A nanobody against holo-[acyl-carrier-protein] synthase

Target, from Nevskiaceae (possibly one domain of the enzyme): MIWGIGVDILRQERIQKVWDRHGEKFADKILGDAERAEFALNQKPVRYLAMAFAAKEAFSKALGTGFRDELGFRDAGVVREANGRPVLIYSPVLKALLSSKGISGGHVSLSDEGGMICAMVVLETAS

Starting nanobody: EVQLVESGGGVVQPGGSLRLSCVASRIPTWFYWMAWYRQTPGNQRDWLATISYDGSTYYADSVKGRFTVSRDNAKNTVYLQMNSLRPEDTALYYCRDVIFDYWGQGTLVTVSS

Computed backbone of the complex, before any changes:
């Protein structure tokens, strides 16, 4: 069953402005370790960051909590399987929170066109 | 280097209202995720409210329905409208850039009869 749904739409230009001001500091603040490993190999860093950020915003909407002290941007992430399929990843703290709410899993989809990025997250309950 | 400056604090009677402002300096005219916190002596800072880039808002249960966070991107400013103030709302109020962890110096709100 569906526990929650979140969608986020943003222009890559917004992330370009953040990158121009903060550079790698922005990546350090929003990417977890697995995402940093992918980011380091990515040839379009602003696009990678924009997709990651959109997915994290969509996730926070699906969960309904927003980001704050106990749940930050680095706690929810998206990495790619060998075939390019995006999958959600969670920190240990976030995984425990999801379990406490009865959330058994989640799915993410990403698309971009003409500098506009769309991310959608669906969170599921057990059974 | 970013500097956040809160203002609008003061002394108000119970049931009264105040509007706090947080102005960001040395940043372009956008905010991403901005939050309000408060702190009483001897305690950790308590999260109150957060506003995202697109205007989505989130509130702590203790202030939901009484406090409203908003933003004016043209003025590089985030606001906290506080209504129905109670003595337990007396605290030092801070704004925070959630992504980069910049904090202001705080503005004092005192609610006393």
């Amino acid at each position: 069953m569906i526990w929650g749904i979140g969608v986020d739409i943003l222009r890559q230009e917004r992330i370009q402005k953040v990158w121009d001001r903060h550079g790698e500091k922005f990546a350090d603040k929003i990417l977890g370790d697995a995402e940093r490993a992918e980011f380091a190999l990515n040839q379009k860093p602003v696009r990678y960051l924009a997709m990651a950020f959109a997915a994290k915003e969509a996730f926070s909407k699906a969960l309904g909590t927003g980001f704050r002290d106990e749940l930050g941007f680095r706690d929810a992430g998206v990495v790619r399987e060998a075939n390019g399929r995006p999958v959600l990843i969670y920190s240990p703290v976030l995984k425990a929170l999801l379990s406490s709410k009865g959330i058994s899993g989640g799915h993410v989809s990403l698309s971009d066109e003409g500098g506009m990025i769309c991310a959608m997250v669906v969170l599921e309950t057990a059974s | 280097e970013v500097q956040l400056v809160e203002s609008g604090g003061g002394v108000v009677q119970p049931g009264g209202s105040l509007r706090l402002s947080c102005v960001a300096s040395r940043i372009p005219t956008w905010f991403y995720w901005m939050a309000w916190y408060r702190q009483t002596p001897g305690n950790q800072r308590d999260w109150l409210a957060t506003i995202s880039y697109d205007g989505s808002t989130y509130y702590a249960d203790s202030v939901k329905g009484r406090f409203t966070v908003s933003r004016d991107n043209a003025k590089n400013t985030v606001y906290l409208q506080m209504n129905s103030l109670r003595p337990e709302d007396t605290a030092l109020y801070y704004c925070r850039d959630v992504i980069f962890d910049y904090w202001g110096q705080g503005t004092l709100v005192t609610v006393s009869s």

The site on the target combined helix residues (Arg14, Val18, Arg21, His22, Lys25, Phe26, Lys29, Phe53, Glu57, Lys61), a strand (Asp8 to Leu10) and loop residues (Gly64 to Asp69, Phe73). Both chains were numbered sequentially, without an antibody numbering scheme. All structures and binding outcomes here were computed predictions, with no measurement behind them. Every swap was in the binder, and each mutant was built on and compared with the working design, the best so far.

The first mutant carried Trp33→Asp in CDR1 and Tyr58→Phe in CDR2. The tryptophan had hydrogen-bonded to target Glu57 and covered Gly66, Phe67 and Phe73; the tyrosine had lain along target Gly64 to Gly66. The binder's predicted hold tightened, and this became the working design. Phe58 added target Lys61, while Asp33 sat near the like charge of target Glu57. CDR1 contacts also shifted, so the gain may have come from resettling of the loop.

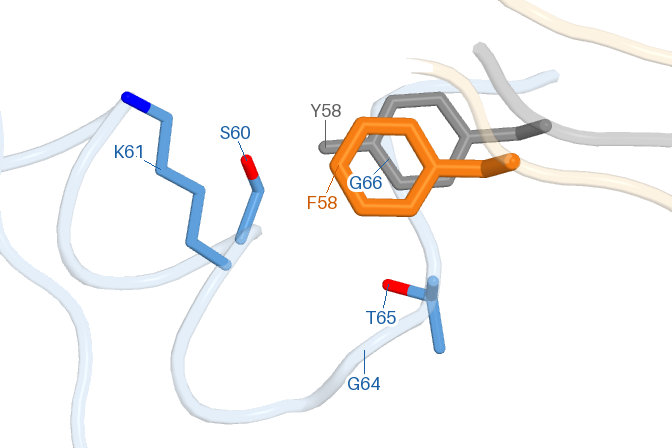
Tyr58→Phe beside target Lys61 and Gly64 to Gly66, with the old side chain gray, the new one orange and target residues blue. Here and below, any dashes link polar atoms that lie close in one sampled model; the description keeps to bonds found in a majority of the models.

Next came Ser52→Lys, Asp54→Tyr and Tyr102→Asp. Ser52 had grazed target Glu57, Asp54 had formed a salt bridge with target Lys61, and Tyr102 in CDR3 had hydrogen-bonded to target Lys25. The modelled interaction was far weaker. Lys52 paired with Glu57, but both lysine bonds vanished and binder Tyr37 left target Asp69, losses that probably outweighed the new pair.

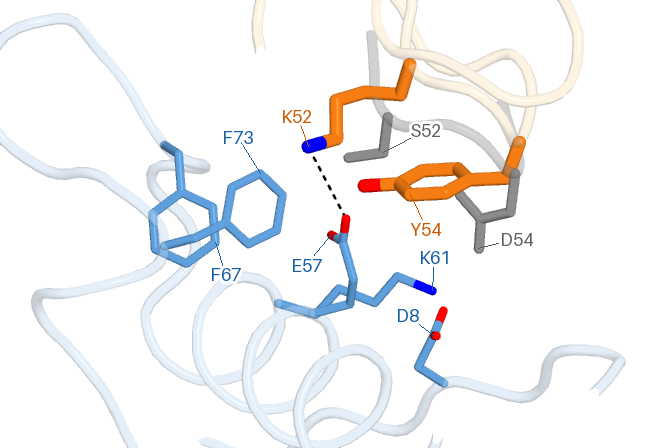
Asp54→Tyr and Ser52→Lys near target Asp8, Glu57 and Lys61.

Arg26→Val and Thr50→Leu replaced residues that had hydrogen-bonded, respectively, to target Arg21 through the binder's backbone and to the backbone of target Phe67. The computed grip loosened. Both bonds disappeared, and binder Val98 lost target Phe67 and Phe73. Leucine has no hydroxyl to stand in for threonine's, which may explain part of the decline.

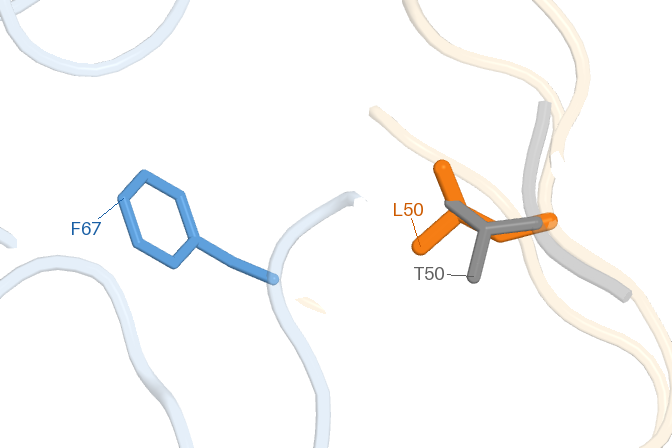
Thr50→Leu beside target Phe67.

Asp33→Asn and Ile99→Val altered the acid near target Glu57 and a CDR3 residue nestled among target Phe26, Phe53 and Phe73. The prediction was impaired binding. Asn33 hydrogen-bonded to Glu57, while the shorter Val99 lost Phe53. Removing an apparent charge repulsion was not enough to improve this pair.

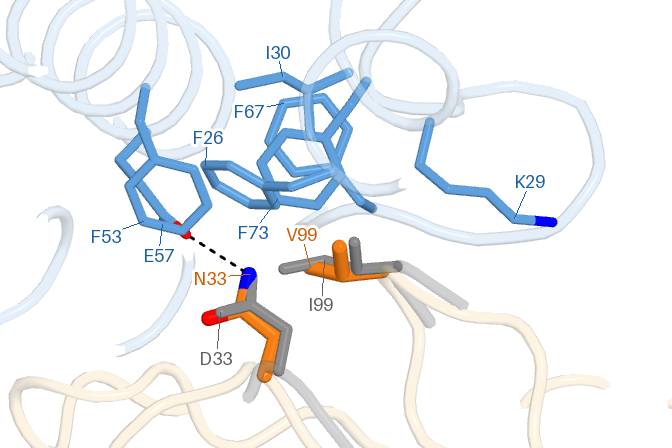
Ile99→Val and Asp33→Asn near target Phe26, Phe53, Glu57 and Phe73.

Another mutant combined Ile27→Leu, Thr50→Gln and Ile99→Leu. The old residues had met target Arg21, the Phe67 backbone and the phenylalanine cluster, respectively. The predicted hold slackened. Gln50 kept the backbone bond, but Leu27 only skimmed Arg21 and Leu99 traded target Phe53 for Lys29 and Ile30. Binder Tyr53 also lost a bond to target Ile9, suggesting that similar chemistry in different shapes had disturbed the fit.

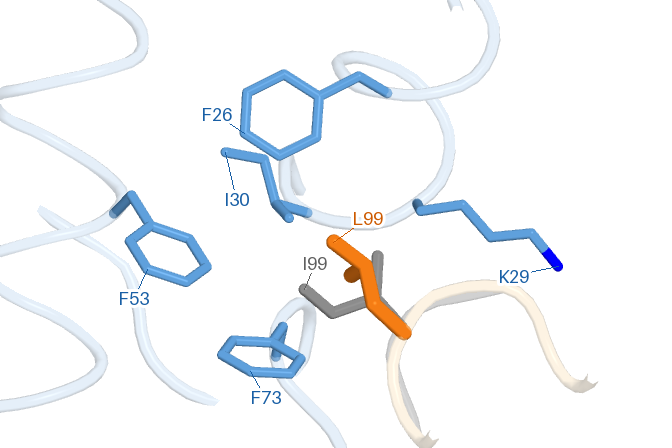
Ile99→Leu among target Phe26, Lys29, Ile30, Phe53 and Phe73.

Thr29→Asn, Val98→Leu and Ile99→Val followed. Thr29 had made no lasting contact, Val98 had touched target Phe67 and Phe73, and Ile99 had sat in the cluster. The modelled interaction was stronger, and the mutant became the working design. Asn29 brushed target Arg21, whose backbone partner in the binder switched from Arg26 to Pro28. Leu98 kept only Phe67, and Val99 again lost target Phe53. These contacts did not explain the gain.

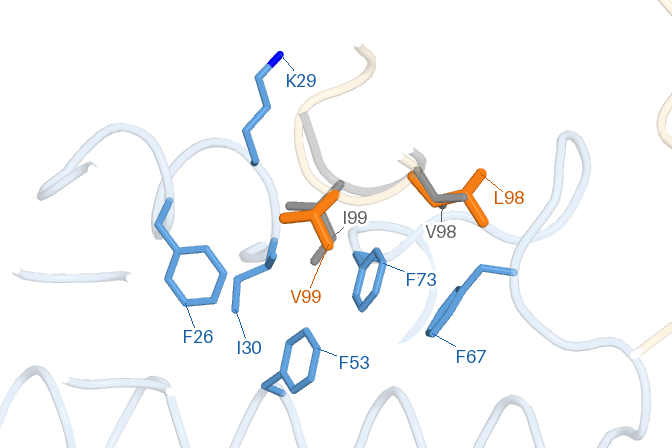
Ile99→Val and Val98→Leu near target Phe26, Phe53, Phe67 and Phe73.

Tyr32→Asp and Ser52→Tyr changed a CDR1 ring that had leaned on target Val18 and bonded to His22, and the serine near target Glu57. The computed grip loosened sharply. Asp32 kept His22 and paired with target Arg21, but Tyr52 found no partner, and binder Tyr37 and Arg96 lost their bonds to target Asp69. Bulk at position 52 may have displaced the binder, as lysine might have earlier.

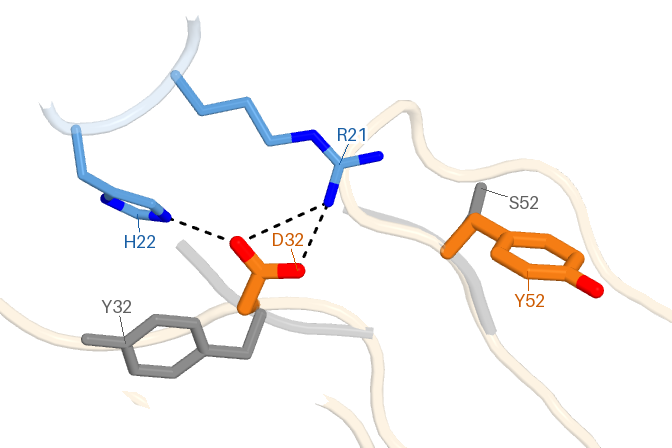
Tyr32→Asp and Ser52→Tyr with target Arg21 and His22, the old binder laid onto the new pose.

Tyr53→Ala, Asp54→Tyr and Arg96→Thr came together. Binder Tyr53 had bonded to target Asp8 and Ile9 while touching Leu10, Arg14, Phe53 and Glu57; the other two had formed salt bridges with target Lys61 and Asp69. Predicted binding was impaired. Tyr54 reached target Leu10 and Arg14, but that apparently could not make up for the missing ring and both broken bridges.

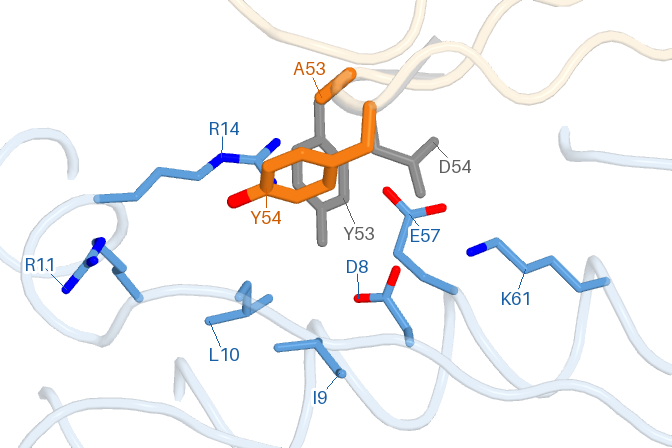
Asp54→Tyr and Tyr53→Ala near target Asp8, Leu10, Arg14 and Lys61.

Tyr53→Arg and Phe58→Asn replaced the same well-connected tyrosine and the ring lying over target Lys61 and Gly64 to Gly66. The predicted hold loosened. Arg53 paired with target Asp8 but approached the like charge of Arg14, and Asn58 retained only target Thr65. Both positions probably benefited from a flat ring's broad contact.

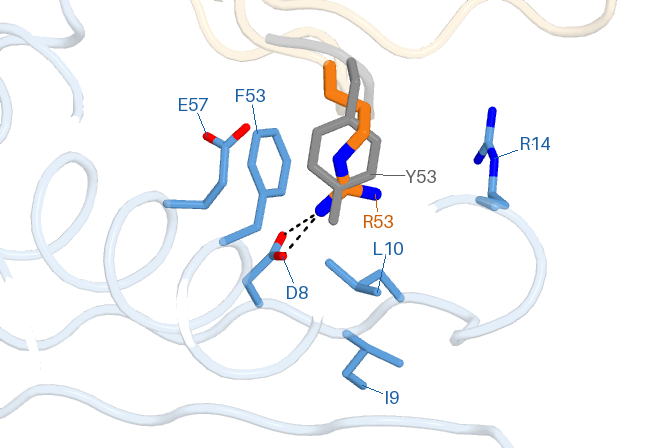
Tyr53→Arg near target Asp8, Leu10 and Arg14.

Asp33→Asn, Asp54→Glu and Leu98→Val changed residues facing target Glu57 and Phe73, Lys61, and Phe67, respectively. The computed interaction was weaker than the working design's. Asn33 again bonded to Glu57 and Val98 kept Phe67, but Glu54 made no stable contact. The Lys61 bridge seemed to need aspartate's length as well as its charge.

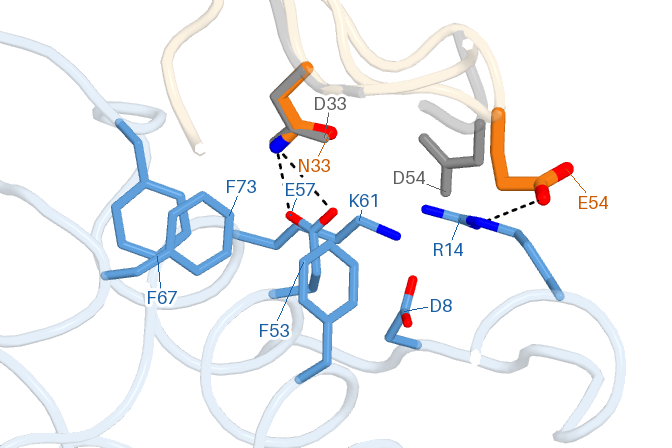
Asp33→Asn and Asp54→Glu near target Asp8, Glu57 and Lys61.

The next swaps were Trp30→Asp, Tyr32→Leu and Tyr53→His. Trp30 had lacked a lasting partner, Tyr32 had met target Val18 and His22, and Tyr53 had spanned target Asp8 to Leu10, Arg14, Phe53 and Glu57. The modelled grip tightened, making this the working design. Asp30 formed a salt bridge with target Arg21, and Leu32 settled against target Arg14, Val18, Phe26 and Phe53. His53 kept most of tyrosine's contacts and hydrogen-bonded to both Asp8 and Arg14. Each plausibly suited its surroundings, though none was tested alone.

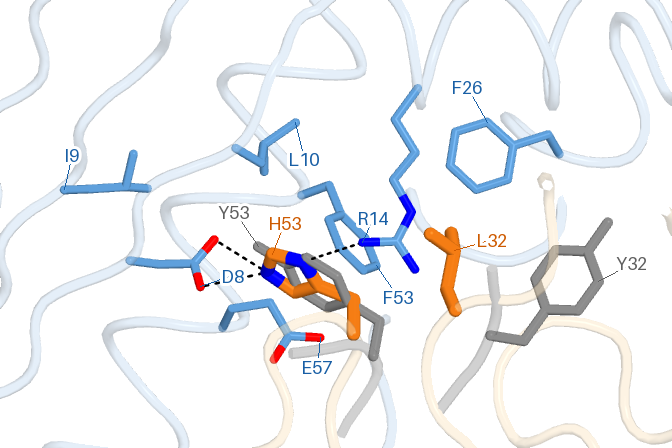
Tyr53→His and Tyr32→Leu near target Asp8, Arg14, Phe26 and Phe53.

Asp54→Val and Phe100→Pro removed the partner of target Lys61 and a CDR3 ring resting on target Val18, His22, Lys25, Phe26 and Lys29. The prediction was poorer binding. Val54 could form no salt bridge and Pro100 reached only His22 and Lys25, so both charge pairing and hydrophobic burial likely suffered.

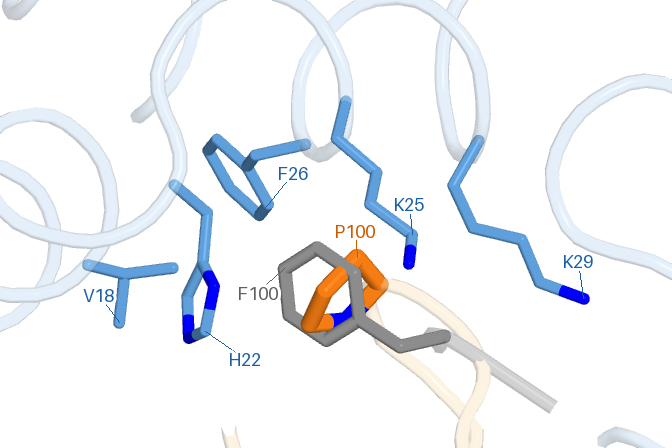
Phe100→Pro beside target Val18, His22, Lys25, Phe26 and Lys29.

Arg26→Trp and Val99→Trp replaced a residue whose backbone again bonded to target Arg21 and one touching target Phe26 and Phe73. The predicted hold loosened greatly. Trp26 lost the bond. Trp99 added target Ile30 and Phe53, but binder His53 lost target Leu10 and binder Phe100 lost target Lys29, as though the large ring had pushed other residues away.

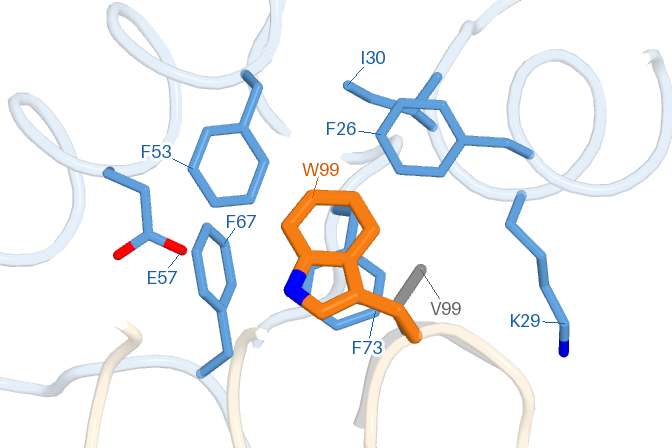
Val99→Trp among target Phe26, Ile30, Phe53 and Phe73.

Asn29→Val, Phe58→Tyr and Tyr102→Leu altered a light contact with target Arg14 and Lys17, the ring over target Gly64 to Gly66, and the bond to target Lys25. The modelled interaction was weaker. Tyr58 kept the loop contacts, Val29 and Leu102 had no stable partners, and binder Asp30 switched from target Arg21 to Arg14. The lost Lys25 bond or the shifted CDR1 could have been responsible.

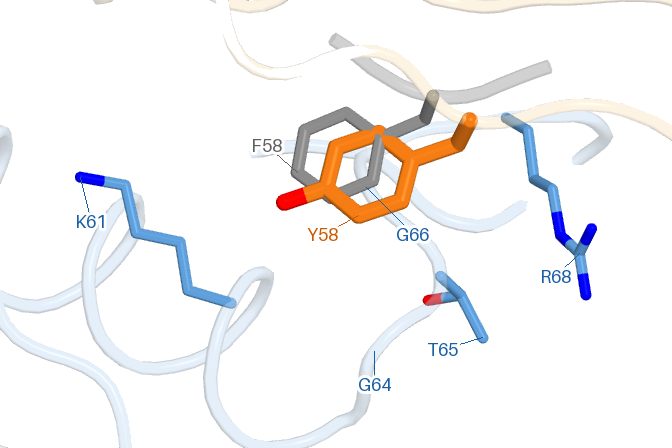
Phe58→Tyr beside target Lys61 and Gly64 to Gly66.

Asp54→Arg, Leu98→Gly and Val99→Thr changed the partners of target Lys61, Phe67, and Phe26 with Phe73, respectively. The computed grip became much looser. Arg54 lay against target Ile9 without the bridge, Gly98 gave up Phe67, and Thr99 kept only Phe26. Stripping nonpolar surface from this aromatic patch probably compounded the charge reversal.

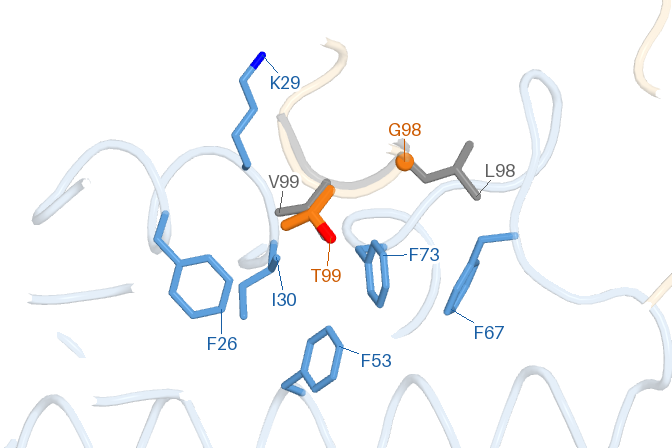
Val99→Thr and Leu98→Gly near target Phe26, Phe67 and Phe73.

Ile27→Lys, Pro28→Lys and Val99→Ile replaced two residues skirting target Arg21 and the valine against target Phe26 and Phe73. Predicted binding was essentially unaltered, and the working design stayed. Lys27 had no lasting contact, Lys28 bonded to Arg21 through its backbone, and Ile99 added target Ile30. The CDR1 edge seemed tolerant, and position 99 appeared to accept either branched residue.

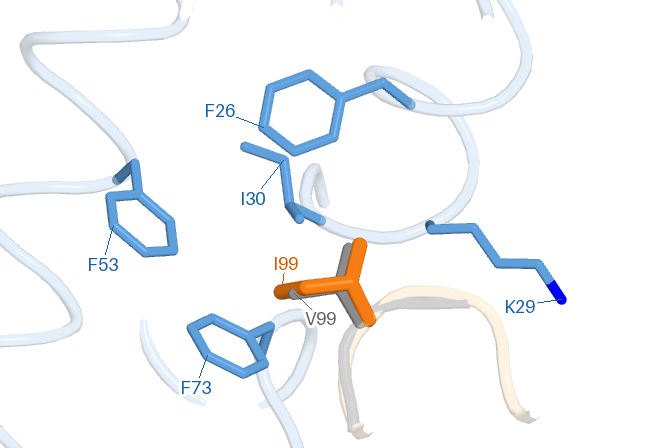
Val99→Ile among target Phe26, Ile30 and Phe73.

Asn29→Tyr, His53→Glu and Phe100→Asp changed the light contact with target Arg14 and Lys17, the ring bonded to target Asp8 and Arg14, and the ring on target Val18 and Phe26. The predicted hold loosened drastically. The binder could not be placed reliably, so its new contacts were unknown. Acids may have been ill suited both between target Asp8 and Glu57 and against the hydrophobic patch.

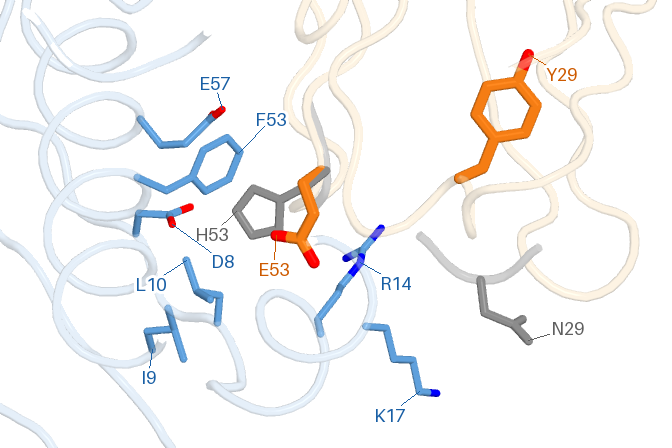
His53→Glu and Asn29→Tyr near target Asp8, Arg14, Lys17 and Glu57, the mutant laid onto the earlier design's pose.

Arg26→Ser, Phe31→Asn and Phe58→His replaced residues whose backbones had bonded to target Arg21 and Arg14, and the ring over target Gly64 to Gly66. The modelled interaction was weaker. Asn31 and His58 kept their contacts, while Ser26 lost its bond. That loss or the more polar ring may have mattered, but the contacts changed too little to say.

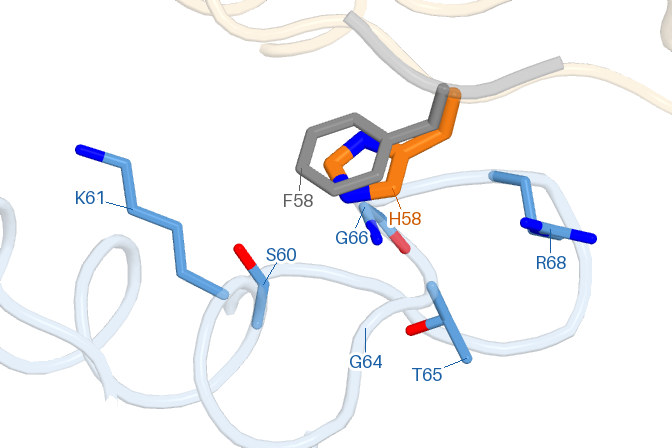
Phe58→His beside target Gly64, Thr65 and Gly66.

Phe31→Leu, Ser52→Thr and Ser56→His changed the backbone partner of target Arg14 and two serines, the first near target Glu57 and both near Lys61. The computed grip neither tightened nor loosened appreciably, and the mutant was not kept. Leu31 preserved the bond, Thr52 met Glu57 and His56 met Lys61. Binder Leu32 and Leu98 lost target Arg14 and Phe67, respectively, perhaps cancelling those gains.

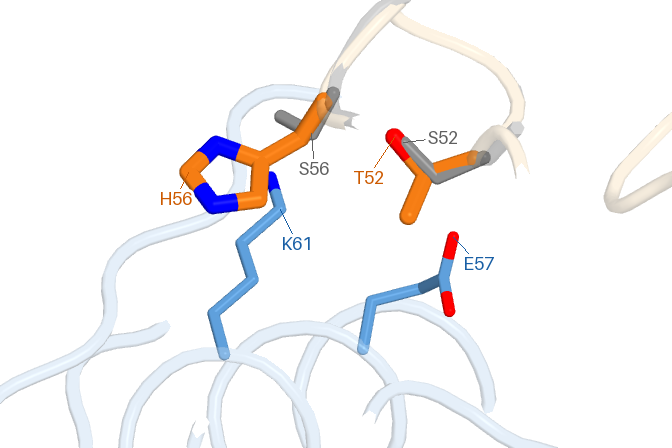
Ser52→Thr and Ser56→His near target Glu57 and Lys61.

The best design overall carried Thr29→Asn, Trp30→Asp, Tyr32→Leu, Trp33→Asp, Tyr53→His, Tyr58→Phe, Val98→Leu and Ile99→Val. It was predicted to bind far better than the starting nanobody, with a confidently modelled interface.

Its sequence: EVQLVESGGGVVQPGGSLRLSCVASRIPNDFLDMAWYRQTPGNQRDWLATISHDGSTFYADSVKGRFTVSRDNAKNTVYLQMNSLRPEDTALYYCRDLVFDYWGQGTLVTVSS

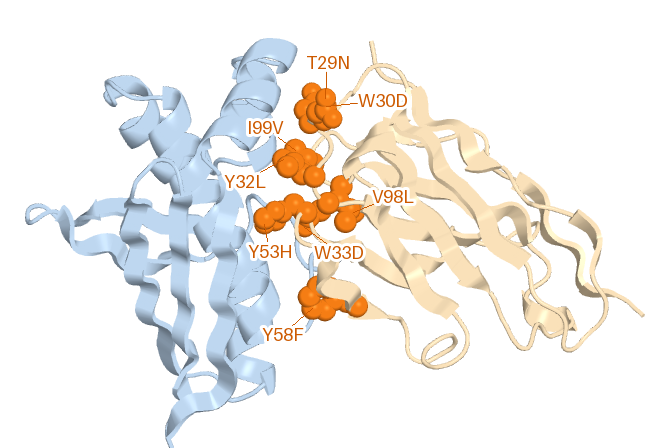
The whole final complex, with the target pale blue, the binder pale orange and side chains that differ from the start as orange spheres.

Because swaps always came in groups, the preferences at single positions remained inferences. The predictions favored a hydrophobic core on the target's Val18 and phenylalanines, supplied by binder Leu32, Leu98, valine or isoleucine at 99, and Phe100. In CDR2 they favored a hydrogen-bonding ring at 53 between target Asp8 and Arg14, aspartate at 54 for target Lys61, and phenylalanine at 58 over the glycine-rich loop. Around these, they favored binder Asp30 for target Arg21, Thr50 for the target Phe67 backbone, Tyr37 and Arg96 for target Asp69, and Tyr102 for target Lys25, while retaining binder Arg26 and Asp33.

The predictions disfavored mutants with bulk at binder position 52, tryptophan or a polar residue at 99, loss of the ring at 53 or 100, or any tested replacement of Asp54. A new salt bridge did not rescue predicted binding when established contacts were lost along with it.